# Tuning a minibinder against an Acholeplasmataceae DUF402 protein

The target is a DUF402 domain-containing protein from an Acholeplasmataceae bacterium.

Target sequence: MLERSEEMEKLDIISFKHDGELHRVWKNVYKVFGSDDLVVIVNDKVDVIDGDGHKWKTKEPAICYFFRHYWFNIICMIRDDGIYYYCNLSSPFIIDQEGLKYIDYDLDVKLYPDGEVLILDRDEYDFNIKDMNYSEEIVEIIRSNLNILLDFIKEKQEPFAAEVVYKWYDYFLTESKKPEENK

Starting binder: MKLTKESEERIRKAAIEELGFTEEEAKNIEWLNIFFNIEVKKAGEDLTEDEFVERFLDFLDDYKRQ

Every structure and binding effect described here is inferred by computation, not observed in an experiment.

## The binder's first two helices and a loop

The candidate bearing valine in place of the binder's Ile11 is predicted to perform like the starting binder. Neither side chain makes steady contact with the target from this position in helix 1, which probably explains why removing a methyl group matters little. The starting binder remains the working design, the one each new mutation is built on and compared with.

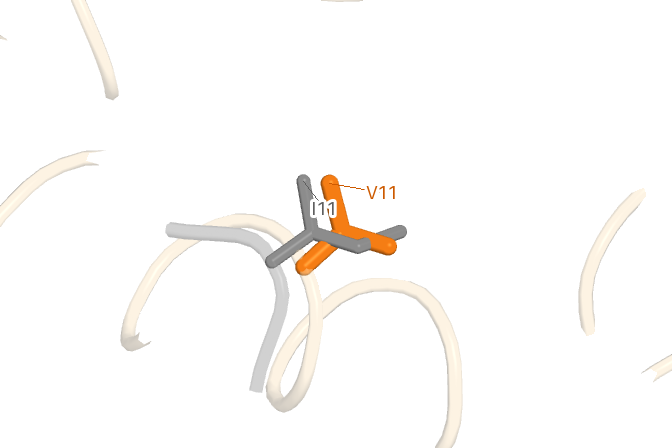
Valine in place of Ile11, with no target residue near enough to draw; close-ups show the old side chain in gray, the new one in orange and target residues in blue. Only one of the repeated predictions is pictured each time, with dashes for its possible hydrogen bonds; the text counts only contacts that most of the models share.

Arginine in place of Lys41, in helix 2, is expected to leave binding as is. The lysine only grazes the target's Glu21, and the arginine keeps the positive charge without finding a steady partner. Lys41 stays.

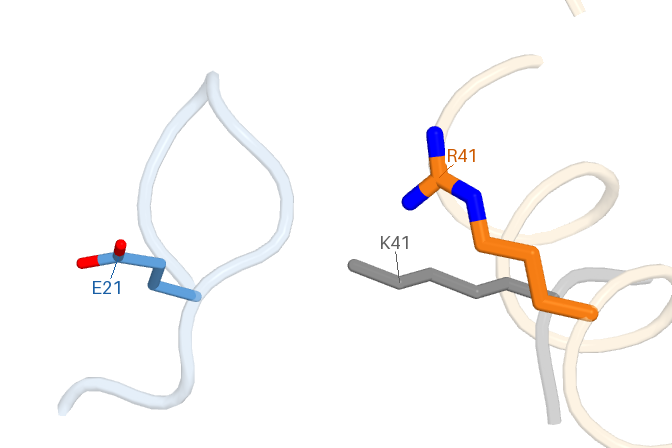
Arginine in place of Lys41, near the target's Glu21.

When it comes to aspartate in place of Thr48, predicted binding stays where it was. This loop position has no lasting contact with the target before or after, so the added charge apparently has nothing there to act on. The mutation is set aside.

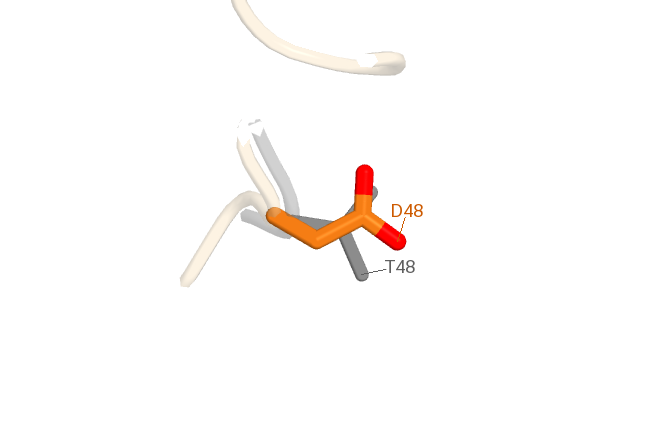
Aspartate in place of Thr48, with no target residue close enough to show.

## Helix 2 against the target's His18 and Trp71

The candidate bearing alanine in place of Asn28 and threonine in place of Ile34, both in helix 2, underperforms the working design in the prediction. Alanine touches the target's Trp71, as asparagine does. Ile34 rests against the target's His18 and Ile103, whereas threonine keeps Ile103 but trades the packing against His18 for a hydrogen bond to its backbone. A smaller, more polar side chain may cover this spot less well, though the two mutations cannot be judged separately. Neither is kept.

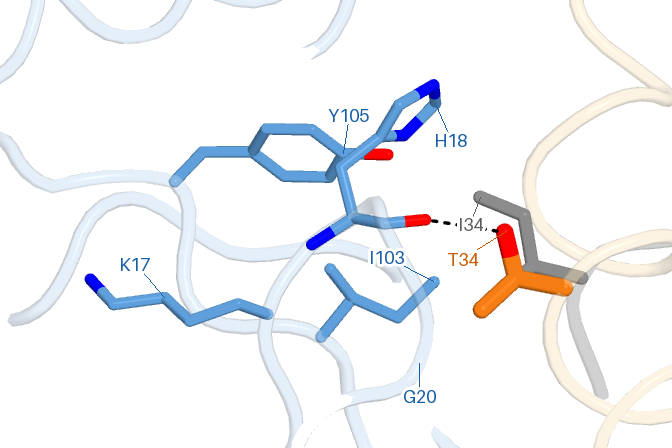
Threonine in place of Ile34, with the target's Lys17, His18, Gly20, Ile103 and Tyr105.

Methionine in place of Trp31, together with lysine in place of Ile38, is expected to weaken binding. Trp31 spreads across the target's Trp71, Ser91, Pro92 and Ile94, and methionine keeps all but Ile94. Lysine retains the isoleucine's contacts with the target's Phe16 and Gly20 and adds a backbone hydrogen bond to Gly20, but it also brings a charge next to an aromatic ring, where shedding water could be costly.

Elsewhere, the binder's Glu30 loses its hydrogen bond to the target's His18, and its Ile34 loses touch with the target's Ile103. Either mutation could be responsible, and both are dropped.

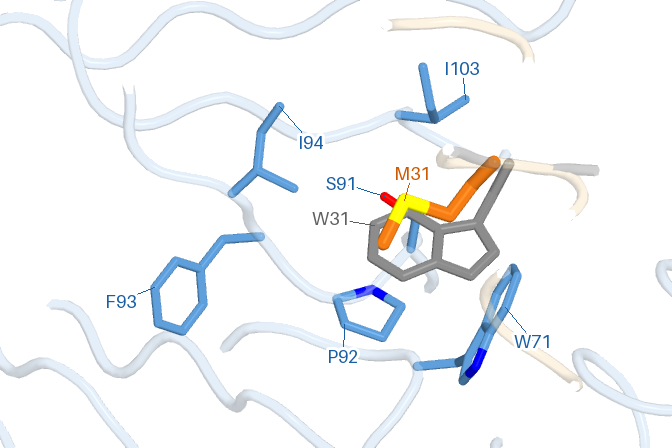
Methionine in place of Trp31, with the target's Trp71, Ser91, Pro92, Phe93, Ile94 and Ile103.

With proline in place of Trp31 and glutamate in place of Asp62, predicted binding gets better. The compact proline ring still meets the target's Trp71 and Ser91 but gives up Pro92 and Ile94. Position 62, in helix 3, makes no steady target contact with either residue. Nearby in helix 2, Lys27 and Glu30 gain contact with the target's Ile141 and Ile138, respectively, while Glu30 loses its hydrogen bond to His18 and the binder's Gln66 loses one to the backbone of the target's Ile95.

Perhaps helix 2 settles closer to the target helix carrying Ile138 and Ile141, but the contacts do not clearly explain the gain or assign it to either mutation. Both enter the working design.

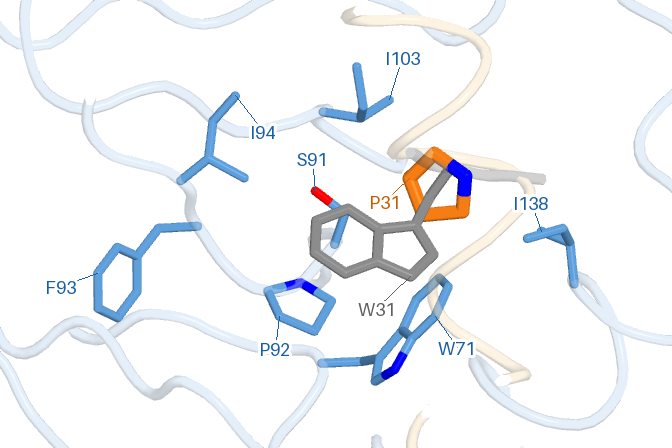
Proline in place of Trp31, among target residues including Trp71, Ser91, Pro92, Ile94 and Ile138.

## The target's Phe16 patch and Glu137 helix

The candidate bearing threonine in place of Glu25 and valine in place of Phe35 is predicted to fall far short of the working design. Position 25, early in helix 2, has no steady target contact either way. Phe35, however, lies against the target's Phe16, Ile94, Lys101, Tyr102 and Ile103, and valine reaches only the isoleucines. The likely reading is that valine is too short for this largely hydrophobic patch, although the threonine may contribute. The pair is discarded.

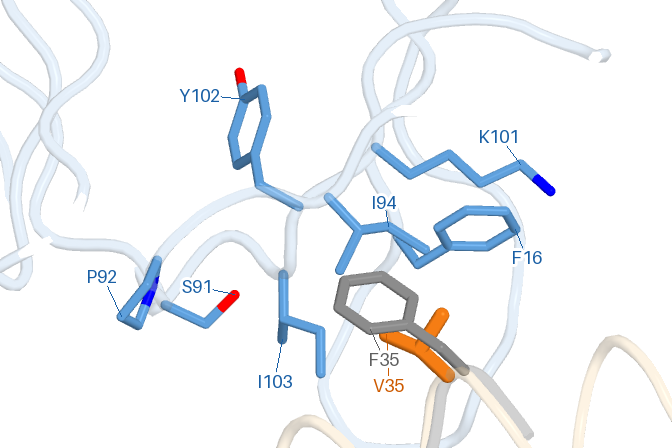
Valine in place of Phe35, with target residues including Phe16, Ile94, Lys101, Tyr102 and Ile103.

Aspartate in place of Glu25, with methionine in place of Pro31, is expected to leave binding about the same. Position 25 again stays clear of the target. Methionine keeps the proline's contact with the target's Ser91 and exchanges Trp71 for Pro92, suggesting that position 31 accepts different nonpolar shapes. In hindsight, this points toward Lys38 as the liability in the earlier methionine candidate, though the backgrounds differ. The working design is unchanged.

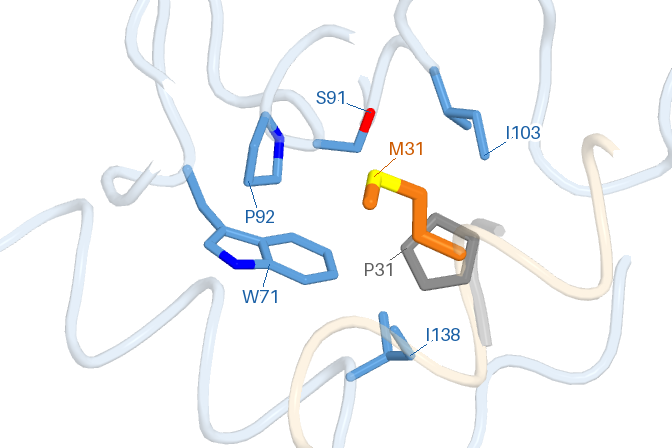
Methionine in place of Pro31, with the target's Trp71, Ser91, Pro92, Ile103 and Ile138.

When it comes to alanine in place of Lys27 and aspartate in place of Glu30, predicted binding gets worse. Alanine touches the target's Glu137 instead of Ile141. Glu30 lies against the target's His18 and Ile138 and hydrogen-bonds to its Ser135. Aspartate, one methylene shorter, keeps Ile138 but loses His18 and Ser135, while remaining near the like charge of Glu137. It seems to retain the repulsion without the useful reach, though the alanine may share the blame. Neither mutation is carried forward.

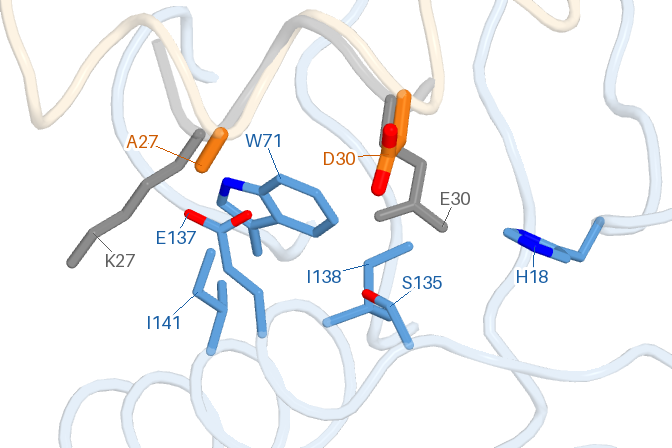
Aspartate in place of Glu30 and alanine in place of Lys27, with target residues including His18, Ser135, Glu137, Ile138 and Ile141.

The candidate bearing tyrosine in place of Leu32 and glutamine in place of Ile38 is modelled as performing far below the working design. It cannot be placed reliably on the target, so its contacts are unknown. In the working design, Leu32 only brushes the target's Ile94, while Ile38 covers Phe16 and Gly20. Glutamine, like lysine before it, may be too polar for that surface, or the bulky tyrosine may disturb the fit. Both are rejected.

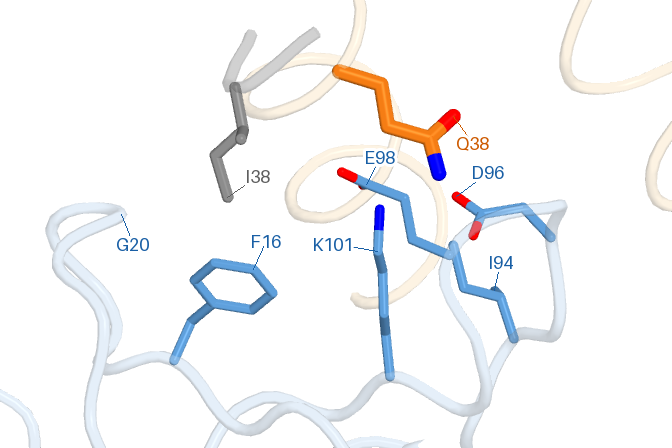
Glutamine in place of Ile38, overlaid on the working design's pose, with target residues including Phe16 and Gly20.

Leucine in place of Phe35 is expected to improve binding. It keeps the target's Phe16, Ile94 and Ile103 while drawing back from Lys101 and Tyr102. The binder's Phe59 also gains contact with Ile94, and its Gln66 regains the backbone hydrogen bond to Ile95, but both changes accompany valine too, so they cannot by themselves explain the gain.

A clearer difference is that leucine reaches the target's Phe16 and valine does not. Leucine plausibly has enough length for the patch while fitting more easily than a rigid aromatic ring. It joins the working design.

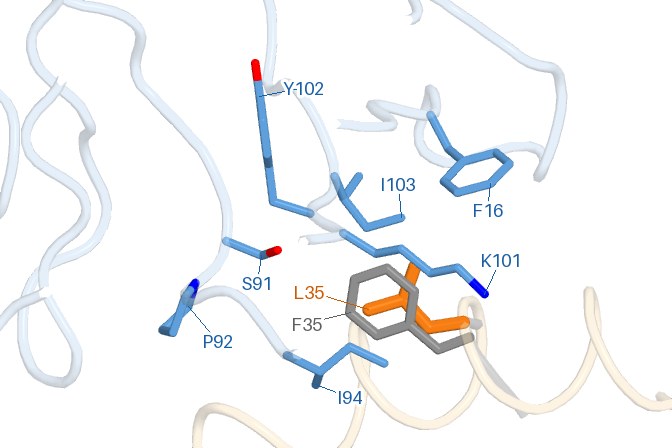
Leucine in place of Phe35, with target residues including Phe16, Ile94, Lys101, Tyr102 and Ile103.

## Along helix 2, from the target's Pro92 to His18

With valine in place of Asn28, predicted binding gets better. In the current working design, the asparagine hydrogen-bonds to the target's Trp71 and touches Pro92, and valine keeps only Pro92. Meanwhile, the binder's Glu30 recovers its hydrogen bond to the target's His18, and its Pro31 gains contact with the target's Ile103. A nonpolar side chain may suit the proline ring and help seat the helix, outweighing the lost hydrogen bond. Val28 is carried forward.

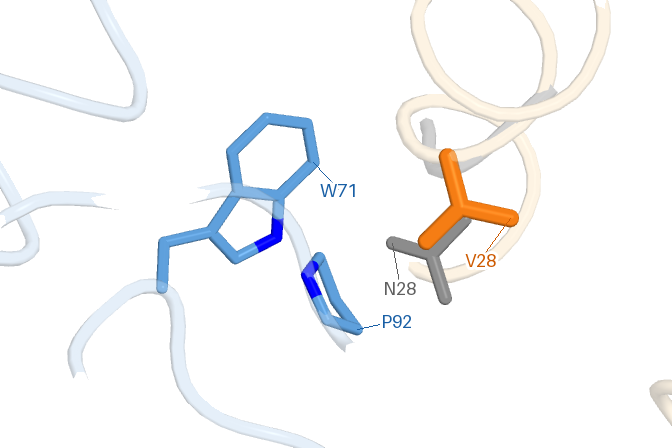
Valine in place of Asn28, beside the target's Trp71 and Pro92.

The candidate bearing phenylalanine in place of Lys27 is predicted to match the working design. The ring keeps the lysine's contacts with the target's Glu137 and Ile141 and adds Trp71, but the salt bridge between the binder's Arg12 and the target's Glu137 disappears. The extra packing and the lost charge pair may cancel. Lys27 stays.

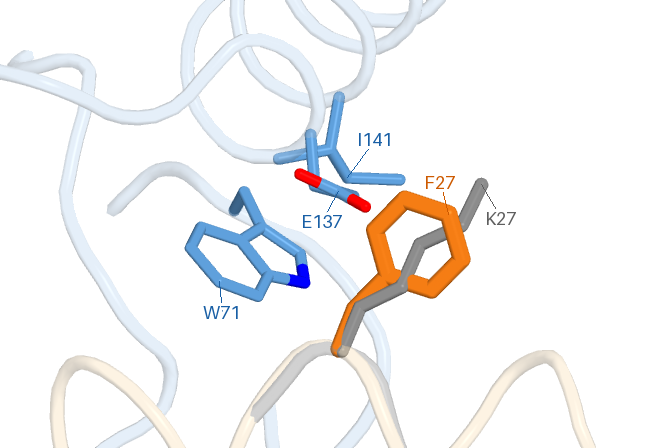
Phenylalanine in place of Lys27, with the target's Trp71, Glu137 and Ile141.

Asparagine in place of Val28 and tryptophan in place of Pro31, both returns to starting residues, are expected to leave binding much as it is. Asparagine only skims the target's Trp71 and Pro92. Tryptophan keeps the proline's contacts with the target's Trp71, Ser91 and Ile103 and adds Pro92, Phe93 and Ile94, while the binder's Glu30 loses its hydrogen bond to His18. The broader packing may make up for losing valine, so proline is not clearly superior to tryptophan in every setting. The working design keeps Val28 and Pro31.

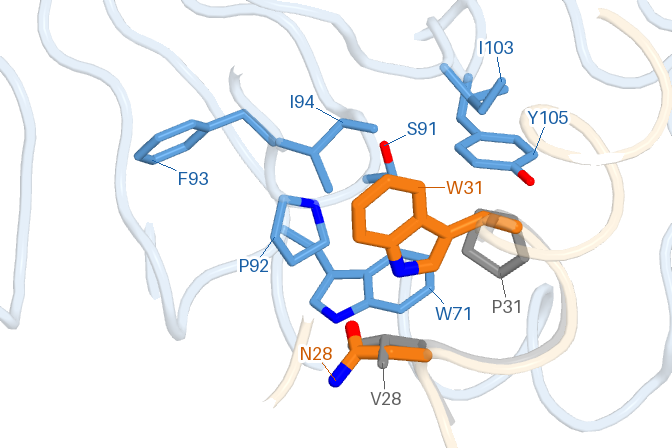
Tryptophan in place of Pro31 and asparagine in place of Val28, with target residues including Trp71, Ser91, Pro92, Phe93, Ile94 and Ile103.

When it comes to asparagine in place of Ile34, predicted binding gets far worse. Asparagine hydrogen-bonds to the target's His18, including its backbone, but gives up the isoleucine's packing against His18 and Ile103. The binder's Pro31 also loses Ile103 and picks up the target's Ile138. As a lone mutation, this supports what the threonine candidate suggests: hydrogen bonds here seem a poor substitute for hydrophobic cover. Ile34 stays.

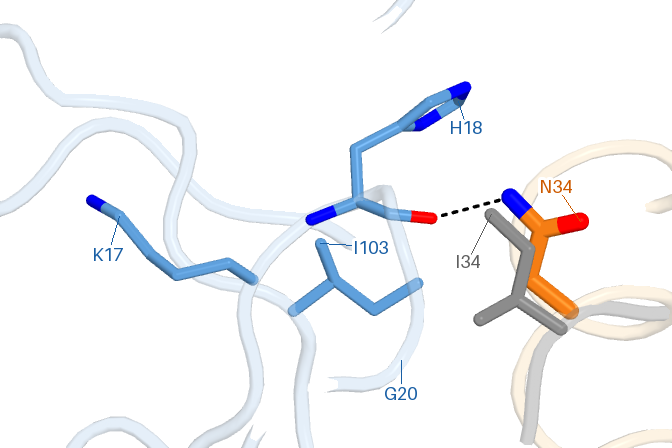
Asparagine in place of Ile34, with the target's Lys17, His18, Gly20 and Ile103.

## What the target wants from a binder

The best design overall carries Val28, Pro31, Leu35 and Glu62. It is predicted to bind far better than the starting binder, with a confidently modelled interface.

Final binder: MKLTKESEERIRKAAIEELGFTEEEAKVIEPLNILFNIEVKKAGEDLTEDEFVERFLDFLDEYKRQ

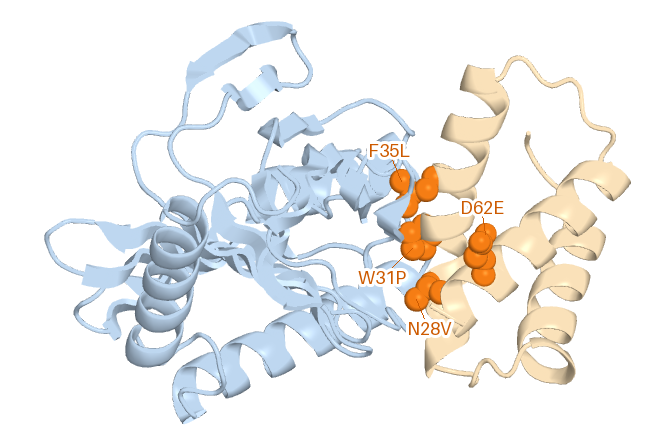
The final complex, with the target in pale blue, the binder in pale orange and the side chains that differ from the start as orange spheres.

The predictions favor a nonpolar stripe along the binder's helix 2: isoleucine at 34 against the target's His18 and Ile103, leucine at 35 against Phe16, Ile94 and Ile103, and isoleucine at 38 over Phe16 and Gly20. Valine at 28 suits the target's Pro92. Position 31 is more flexible, with proline, methionine and tryptophan each workable in some setting. From helix 3, the binder's Phe59 and Tyr63 add cover for the target's Ile94.

Around this stripe, the predictions favor keeping glutamate at 30, long enough to hydrogen-bond to the target's His18 and Ser135, and they accept lysine or phenylalanine at 27. The binder's Arg12, Glu39 and Lys42 form modelled salt bridges with the target's Glu137, Lys101 and Glu98, respectively, although none is tested by mutation.

The clearest thing to avoid is a polar side chain at 34, even one that adds hydrogen bonds. Paired mutations also argue, less directly, against a charged or polar residue at 38, a side chain as short as valine at 35, and shortening positions 27 and 30 together.